Substitutions in a minibinder against a Comamonas DUF7709 protein

The target is a DUF7709 domain-containing protein from Comamonas.

Target sequence: MTSTTAPASDALHVAELSRVNQKITDGAADLPAVTLKDGSRVQTGTVATMLYNIALYNAGERGAVEQELKMAIPTLFKVGLFELFPPQQWIDGDNPGRSFVGTHARAYLNAAG

Starting binder sequence: SLKEKYKKQLKELAKAKTKEEAKKLVKKILRPLLDKDVDSSKMHKIRKTIFYIALVLILIANGDFDEKDEEVLNTDIDKLLDSN

Co-folded model of the target and the binder:
């Protein structure tokens, strides 16, 4: 089985984030995705859901919260969040959930090259 | 008020002429949210501001703001801040 094209991979990632990001709308409505000028799609609400899940992580929640935080990382890079706040600053702080995000953001960056 | 503070900051962000200016304003708005634990019970109070910031970050990643993007941002701010 060969991999699909990049647009199909983006669609799957956006669909997964759309479901995850319903946490911040209490399930009332789907949040829109925005198409960038290069044709890729990004799911809105991802920064807010990340902050929500960091708070849950700090309250002791694990499992789904960890997977949802990791799932957001490619989109957070696409929107330029880690250009403004480099992952090392998140790791060096004393907030466990932010350190979790920073650690996985750094790993994502290293794997991408 | 808190709503009016964010509305002022978002309006200033929408007027940014360069990516550097926009990045500085985004950093100013986001830093206190990232530096303090945001209680999940308070997320409803700030979610609209965070949605707008994420939209502006997406526009920065796309490159230049144009007249059409500016119109969309202004419309979305009013709708986001006025809905519950």
């Amino acid at each position: 089985m060969t991999s699909t094209t990049a647009p199909a991979s983006d669609a799957l990632h956006v669909a997964e984030l759309s479901r995850v990001n319903q946490k911040i709308t209490d399930g009332a409505a789907d949040l829109p995705a925005v198409t960038l000028k290069d044709g890729s799609r990004v799911q809105t609400g991802t920064v807010a859901t990340m902050l929500y899940n960091i708070a849950l992580y700090n309250a002791g929640e694990r499992g789904a919260v960890e997977q949802e935080l990791k799932m957001a990382i490619p989109t957070l890079f696409k929107v330029g969040l880690f250009e403004l706040f480099p992952p090392q600053q998140w790791i060096d702080g004393d907030n466990p959930g932010r350190s979790f995000v920073g650690t996985h953001a750094r790993a994502y960056l290293n794997a991408a090259g | 008020s808190l709503k009016e503070k964010y509305k002022k900051q978002l309006k200033e962000l929408a007027k940014a002429k360069t990516k550097e200016e926009a990045k500085k304003l985004v950093k100013k708005i986001l830093r206190p949210l990232l530096d303090k634990d945001v209680d999940s019970s308070k997320m409803h109070k700030i979610r609209k501001t965070i949605f707008y910031i994420a939209l502006v970050l997406i526009l920065i990643a796309n490159g230049d703001f144009d007249e059409k993007d500016e119109e969309v941002l202004n419309t979305d701010i009013d709708k986001l801040l006025d809905s519950n």

All structures and binding outcomes described here are computed predictions, not measurements.

1. The Phe51Trp substitution seems to do nothing for predicted binding. In the binder's third helix, Phe51 lies against target loop residues Leu31 and Gly45. Tryptophan keeps Leu31 and exchanges Gly45 for Thr44, so the larger ring appears to move the contact without improving it. The starting design stays.

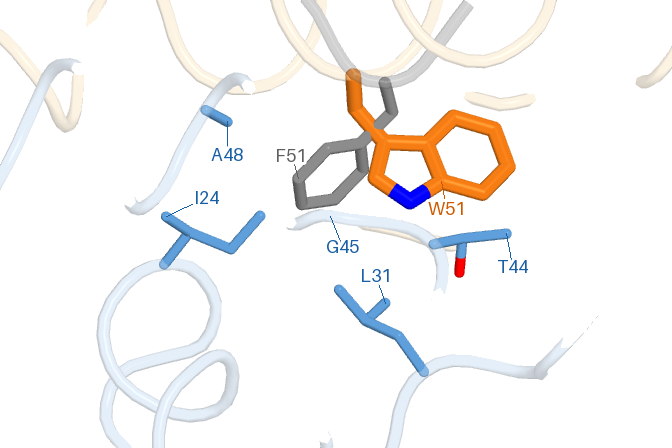
Binder substitution Phe51Trp, with the old side chain in gray, the new one in orange, and target residues including Leu31, Thr44 and Gly45 in blue. Each close-up shows one of several predicted models, with close polar atoms joined by dashes; the description keeps to bonds found in a majority of the models.

2. When Arg47Tyr is introduced into the starting design, predicted binding improves. Arg47, in the binder's third helix, hydrogen-bonds to the backbone of target Ile24. Tyrosine instead rests against target Ile24 and Thr25, while binder Phe51 loses touch with target Gly45. In this setting, covering the helical patch with a ring may be worth more than the hydrogen bond. Tyr47 is carried forward.

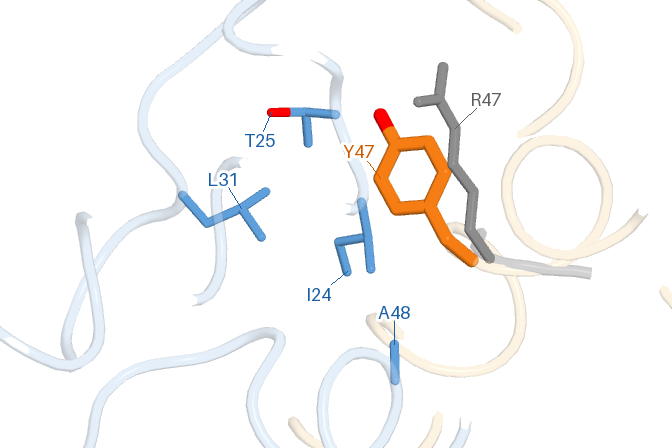
Binder substitution Arg47Tyr with target Ile24, Thr25, Leu31 and Ala48.

3. The Ala54Glu variant is predicted to bind more tightly than the best design so far. Alanine, in the binder's third helix, only grazes target Val47. Glutamate reaches target Thr44, Gly45 and Val47 and hydrogen-bonds to the backbone of Gly45, Thr46 and Val47. Here a target loop turns into a helix. The first turn of a helix has unpaired backbone NH groups and a partial positive charge, which probably explains why a carboxylate suits it. Glu54 is carried forward.

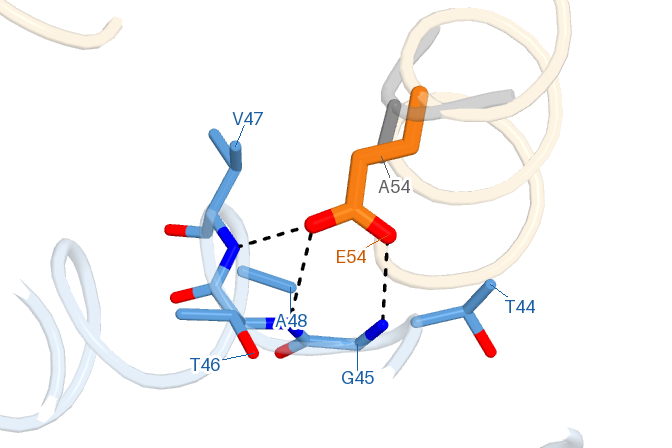
Binder substitution Ala54Glu with the target stretch from Thr44 to Ala48.

4. As a result of Asn62Leu, predicted affinity drops sharply. Near the end of the binder's third helix, Asn62 contacts target Leu36 and Lys37, and its side chain hydrogen-bonds to the Lys37 backbone. Leucine still meets Leu36 but can bond to Lys37 only through its own backbone. Elsewhere, binder Ile58 gains contact with target Val79, and binder Asp37 loses a hydrogen bond to target Asn95. The missing side-chain amide is the likeliest cause, and Asn62 stays.

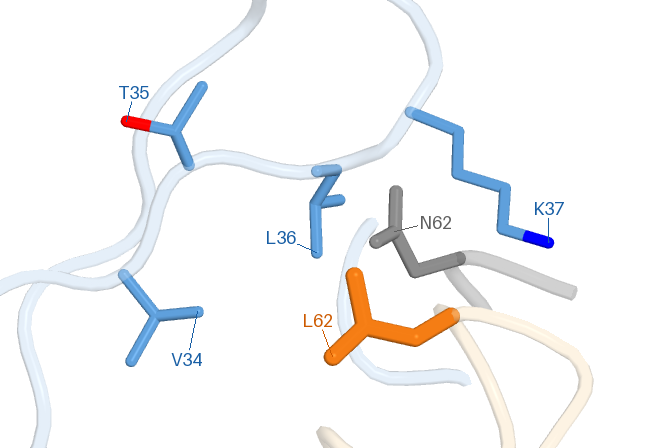
Binder substitution Asn62Leu with target Val34, Thr35, Leu36 and Lys37.

5. The Ser40Leu substitution appears to leave predicted binding unchanged. Early in the binder's third helix, serine touches target Tyr52, and leucine extends that contact to Ala55 and Leu56. Meanwhile, binder Val38 takes over from Met43 against target Leu51. The added nonpolar contact brings no evident net benefit, so Ser40 stays.

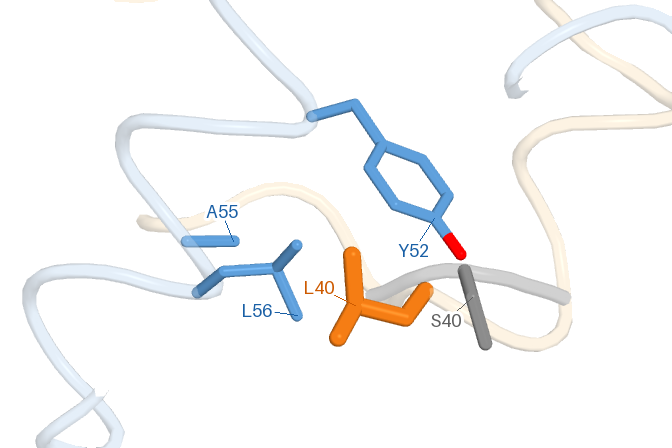
Binder substitution Ser40Leu with target Tyr52, Ala55 and Leu56.

6. When Leu33Phe + Asp35Glu is introduced, modelled binding holds steady. Both positions lie in the binder's second helix. Phenylalanine meets target Leu51 as leucine does, and either acid at position 35 makes only slight contact with target Arg98. Binder Ile58 also picks up target Val79. Each substitution preserves the general chemistry and the partner, which fits the level result. Neither is kept.

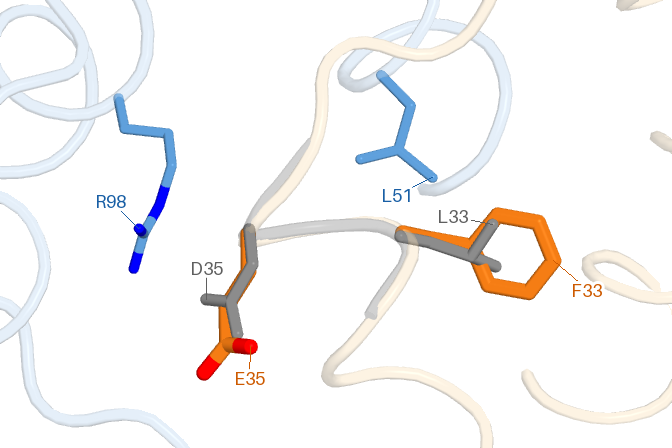
Binder substitutions Leu33Phe + Asp35Glu with target Leu51 and Arg98.

7. The Lys45Leu + Tyr47Arg variant is predicted to bind more tightly than the best design so far. Position 45, in the binder's third helix, has no lasting target contact as either residue. The returning Arg47 hydrogen-bonds to the backbone of target Ile24 and retains tyrosine's contacts with Ile24 and Thr25. Binder Val38 gains target Leu51, while binder Ser40 leaves target Tyr52. Hydrogen bonds from the binder's Leu34 backbone and Asp37 to target Arg98 and Asn95, respectively, disappear. Leucine may stabilize the helix, or arginine may fit better with Glu54 present, but this round cannot separate their effects. Both are carried forward.

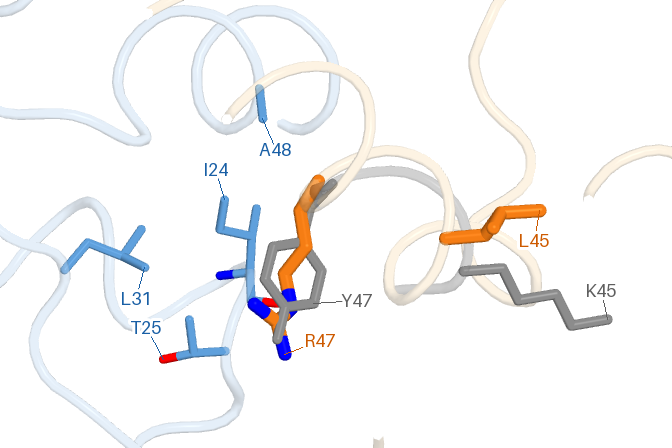
Binder substitutions Lys45Leu + Tyr47Arg with target Ile24, Thr25, Leu31 and Ala48.

8. With Glu54Lys + Leu57Thr, computed affinity falls steeply. Lysine loses glutamate's hold on the target segment from Thr44 to Val47 and finds no stable partner. One turn along the binder helix, threonine only brushes target Val79, which leucine covers. The backbone of binder Leu34 regains its bond to target Arg98. A positive charge should suit the start of the target helix poorly, although the weakened nonpolar contact may also contribute. Neither substitution is kept.

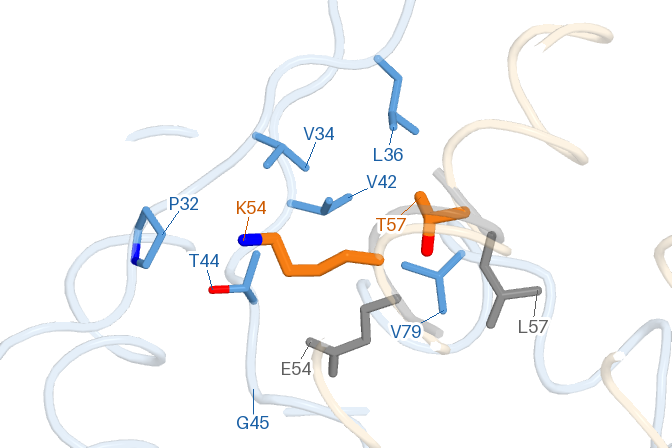
Binder substitutions Glu54Lys + Leu57Thr with target residues including Thr44, Gly45 and Val79.

9. The Glu54Gly substitution seems to hurt predicted binding badly. The hydrogen bonds to the target backbone vanish, leaving a faint contact with Val47, and the binder shifts on the target. Binder Leu33 and Leu34 leave target Leu51, and binder Asp37 leaves target Ala55. Binder Phe51 gains target Leu31 and Gly45, and the Leu34 backbone bonds to target Arg98, without making up the loss. This suggests that glutamate anchors the whole arrangement, though glycine may also loosen the binder helix. Glu54 stays.

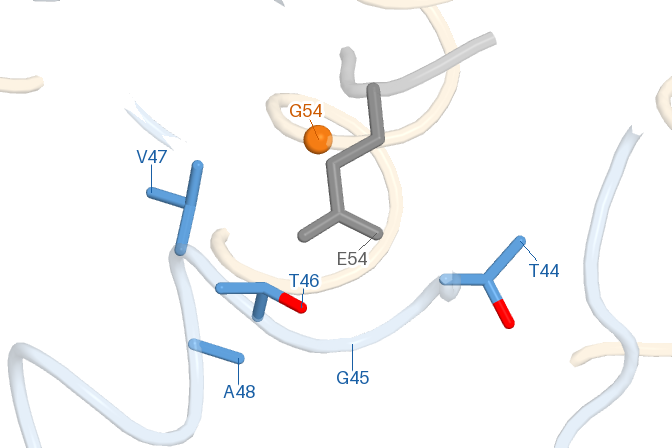
Binder substitution Glu54Gly with target Thr44, Gly45, Thr46 and Val47.

10. When Glu54His is introduced, predicted binding declines. Histidine sits against target Thr44, Thr46 and Val47 and keeps the hydrogen bond to the Gly45 backbone, but loses those to Thr46 and Val47. The backbones of binder Leu34 and Asn62 gain bonds to target Arg98 and Lys37, respectively. The ring seems to replace the carboxylate only in part, which would explain a milder loss than with glycine. Glu54 is retained.

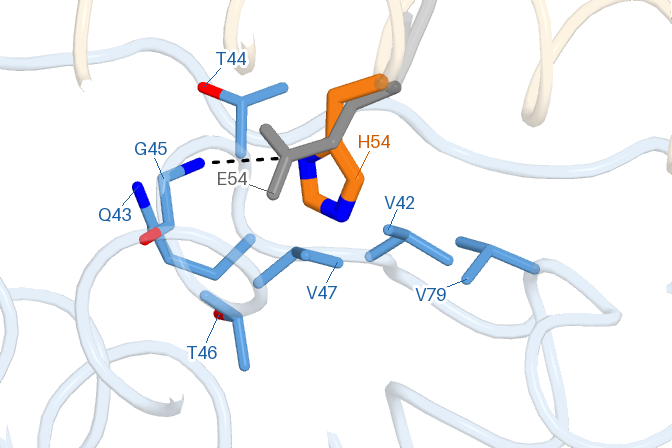
Binder substitution Glu54His with target residues Val42 through Val47 and Val79.

11. The Asp64Glu variant is expected to bind about as tightly as the best design so far. In the loop after the binder's third helix, either acid forms a salt bridge with target Lys37. The longer glutamate also lies against that lysine, but the charge pairing appears to be sufficient. Asp64 stays.

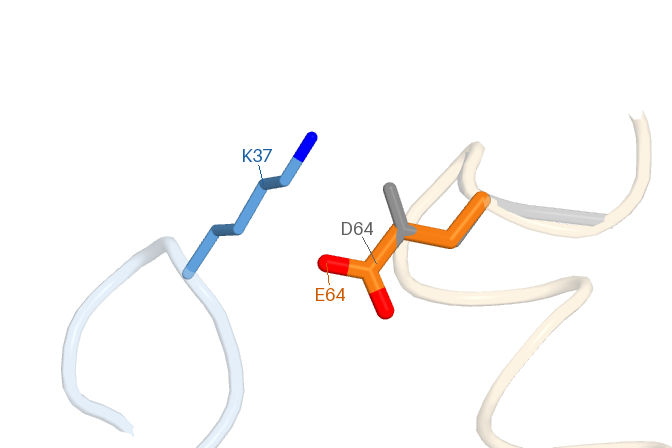
Binder substitution Asp64Glu with target Lys37.

12. As a result of Val38Pro + Arg47Lys, predicted affinity decreases. In the loop between the binder's second and third helices, proline keeps little of valine's contact with target Leu51. Lysine preserves the hydrogen bond and contact with target Ile24 but loses Thr25. Binder Leu33 and Met43 part from target Leu51 and Ile24, respectively. Binder Phe51 trades target Pro32 for Leu31 and Gly45, and the binder's Leu34 backbone bonds to target Arg98. Either a constrained loop or the smaller basic group could be responsible, and neither substitution is kept.

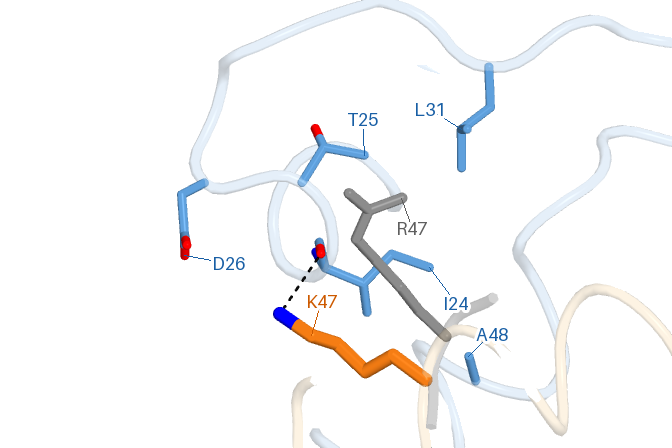
Binder substitution Arg47Lys with target residues including Ile24, Thr25 and Asp26.

13. The Lys27Ile substitution seems to make no difference to modelled binding. From the binder's second helix, both side chains lean on target Leu84 and Phe85. Lysine's hydrocarbon stem probably already supplies the nonpolar surface that isoleucine offers. Lys27 stays.

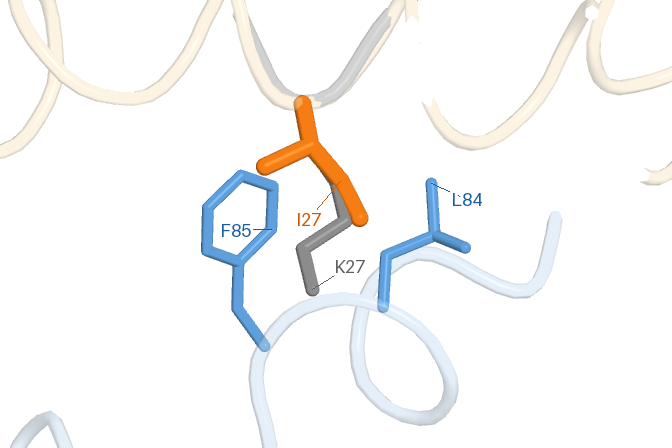
Binder substitution Lys27Ile with target Leu84 and Phe85.

14. When Glu54Thr + Ile58Tyr is introduced, predicted binding declines severely. Threonine only skims target Val47 and Val79 and makes none of glutamate's hydrogen bonds. Further along the binder's third helix, isoleucine fits against target strand residues Val34 and Val42, whereas tyrosine meets Leu36 instead. Binder Leu34 again gains its backbone bond to target Arg98. The earlier single substitutions make the loss of glutamate a likely contributor, but the bulky tyrosine's share is unknown. Neither is kept.

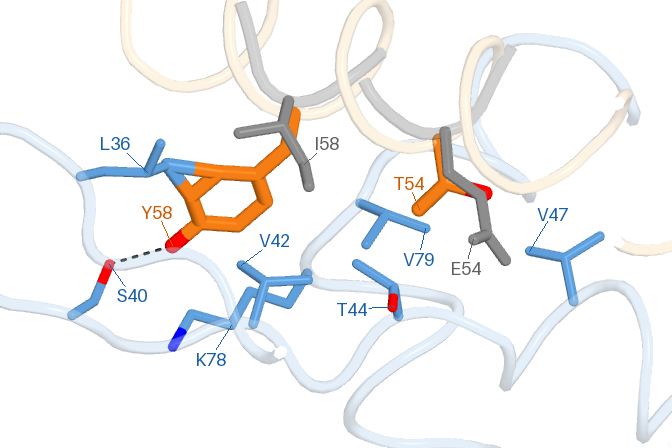
Binder substitutions Glu54Thr + Ile58Tyr with target residues including Leu36, Val42, Val47 and Val79.

15. The Val38Pro variant is predicted to bind less tightly than the best design so far. Valine's contact with target Leu51 gives way to glancing contacts with Leu51 and Ala55. Binder Leu33, Met43 and Arg47 lose target Leu51, Ile24 and Thr25, respectively, although the binder's Leu34 backbone bonds to target Arg98. Losses in both flanking helices suggest that proline distorts the connecting loop. This substitution alone could therefore account for round 12. Val38 stays.

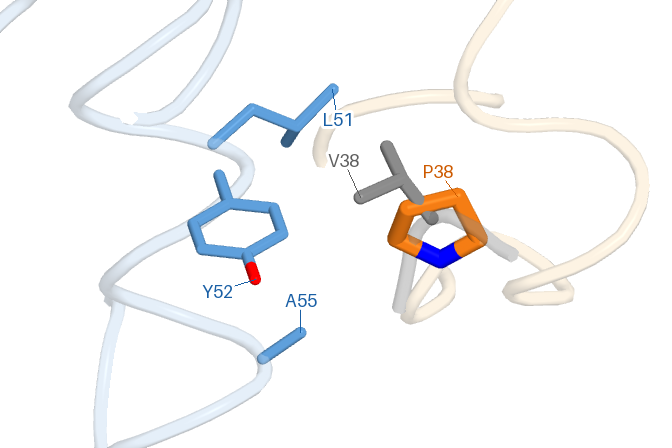
Binder substitution Val38Pro with target Leu51, Tyr52 and Ala55.

16. Following Asp35Tyr, computed affinity decreases. In the best design so far, Asp35, late in the second helix, forms a salt bridge with target Arg98. Tyrosine lies against the arginine but cannot pair with its charge. Binder Leu33 and Leu34 lose target Leu51, Leu34 exchanges its packing against Arg98 for a backbone hydrogen bond, and binder Phe51 gains target Leu31. Since glutamate is tolerated in round 6, the negative charge is plausibly what matters. Asp35 stays.

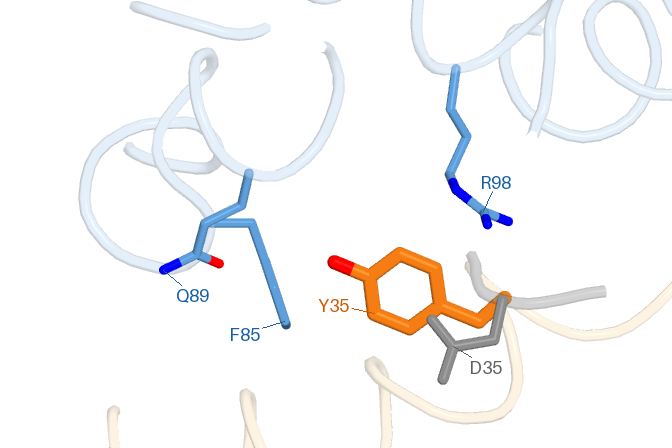
Binder substitution Asp35Tyr with target Phe85, Gln89 and Arg98.

17. The Asp37Val + Phe51Trp pair seems to hurt predicted binding greatly. In the binder's connecting loop, valine keeps aspartate's contacts with target Ala55 and Asn58 but loses the hydrogen bond to Asn58. Tryptophan scarcely meets target Pro32 and Thr44, where phenylalanine rests. Binder Leu34 loses its packing against target Leu51 and Arg98 while gaining the backbone bond to Arg98, and binder Arg47 loses target Thr25. Phe51Trp is neutral in round 1, which points toward Asp37Val, but the ring has different neighbors there, so the cause remains uncertain. Neither is kept.

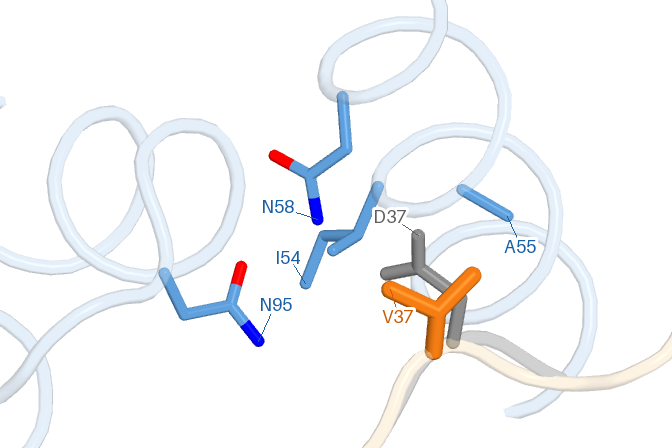
Binder substitution Asp37Val with target Ile54, Ala55, Asn58 and Asn95.

The best design overall comes from round 7. It differs from the start by Lys45Leu + Ala54Glu, with position 47 back at arginine. Its predicted binding is far better than that of the starting design, and its interface is modelled with confidence.

Final binder sequence: SLKEKYKKQLKELAKAKTKEEAKKLVKKILRPLLDKDVDSSKMHLIRKTIFYIELVLILIANGDFDEKDEEVLNTDIDKLLDSN

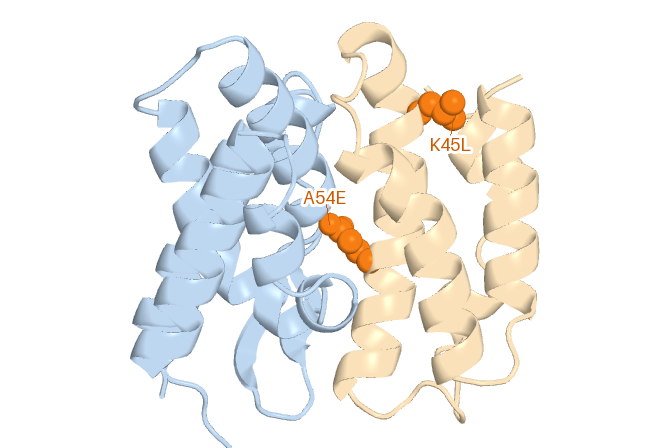
The final complex, with the target in pale blue, the binder in pale orange, and the substituted binder side chains Leu45 and Glu54 as orange spheres.

The predictions most clearly favor glutamate at binder position 54, where it reaches the backbone of target Gly45, Thr46 and Val47 at the start of a helix. Alanine, histidine and glycine all fare worse. They also favor asparagine at binder position 62, bonding to the backbone of target Lys37, and an acid at binder position 35, facing target Arg98. Either acid serves at binder position 64, and the hydrogen bond from binder Asp37 to target Asn58 is probably worth preserving. Binder Leu45 and Arg47 are supported only as a pair.

Nonpolar contacts carry much of the remaining modelled interface. The binder's second helix, including Val26, Leu30 and Leu34, covers target Leu84, Phe85 and Trp90. Binder Leu33, Leu34, Val38 and Ile50 surround target Leu51, while binder Leu57 and Ile58 meet target Val79, Val34 and Val42. Larger or more hydrophobic side chains at binder positions 27, 33, 40 and 51 bring no predicted gain in the variants tried. The predictions argue against proline at binder position 38, and against exchanging a well-placed hydrogen bond to the target's Lys37 or Gly45 to Val47 backbone, or the salt bridge to its Arg98, for packing alone.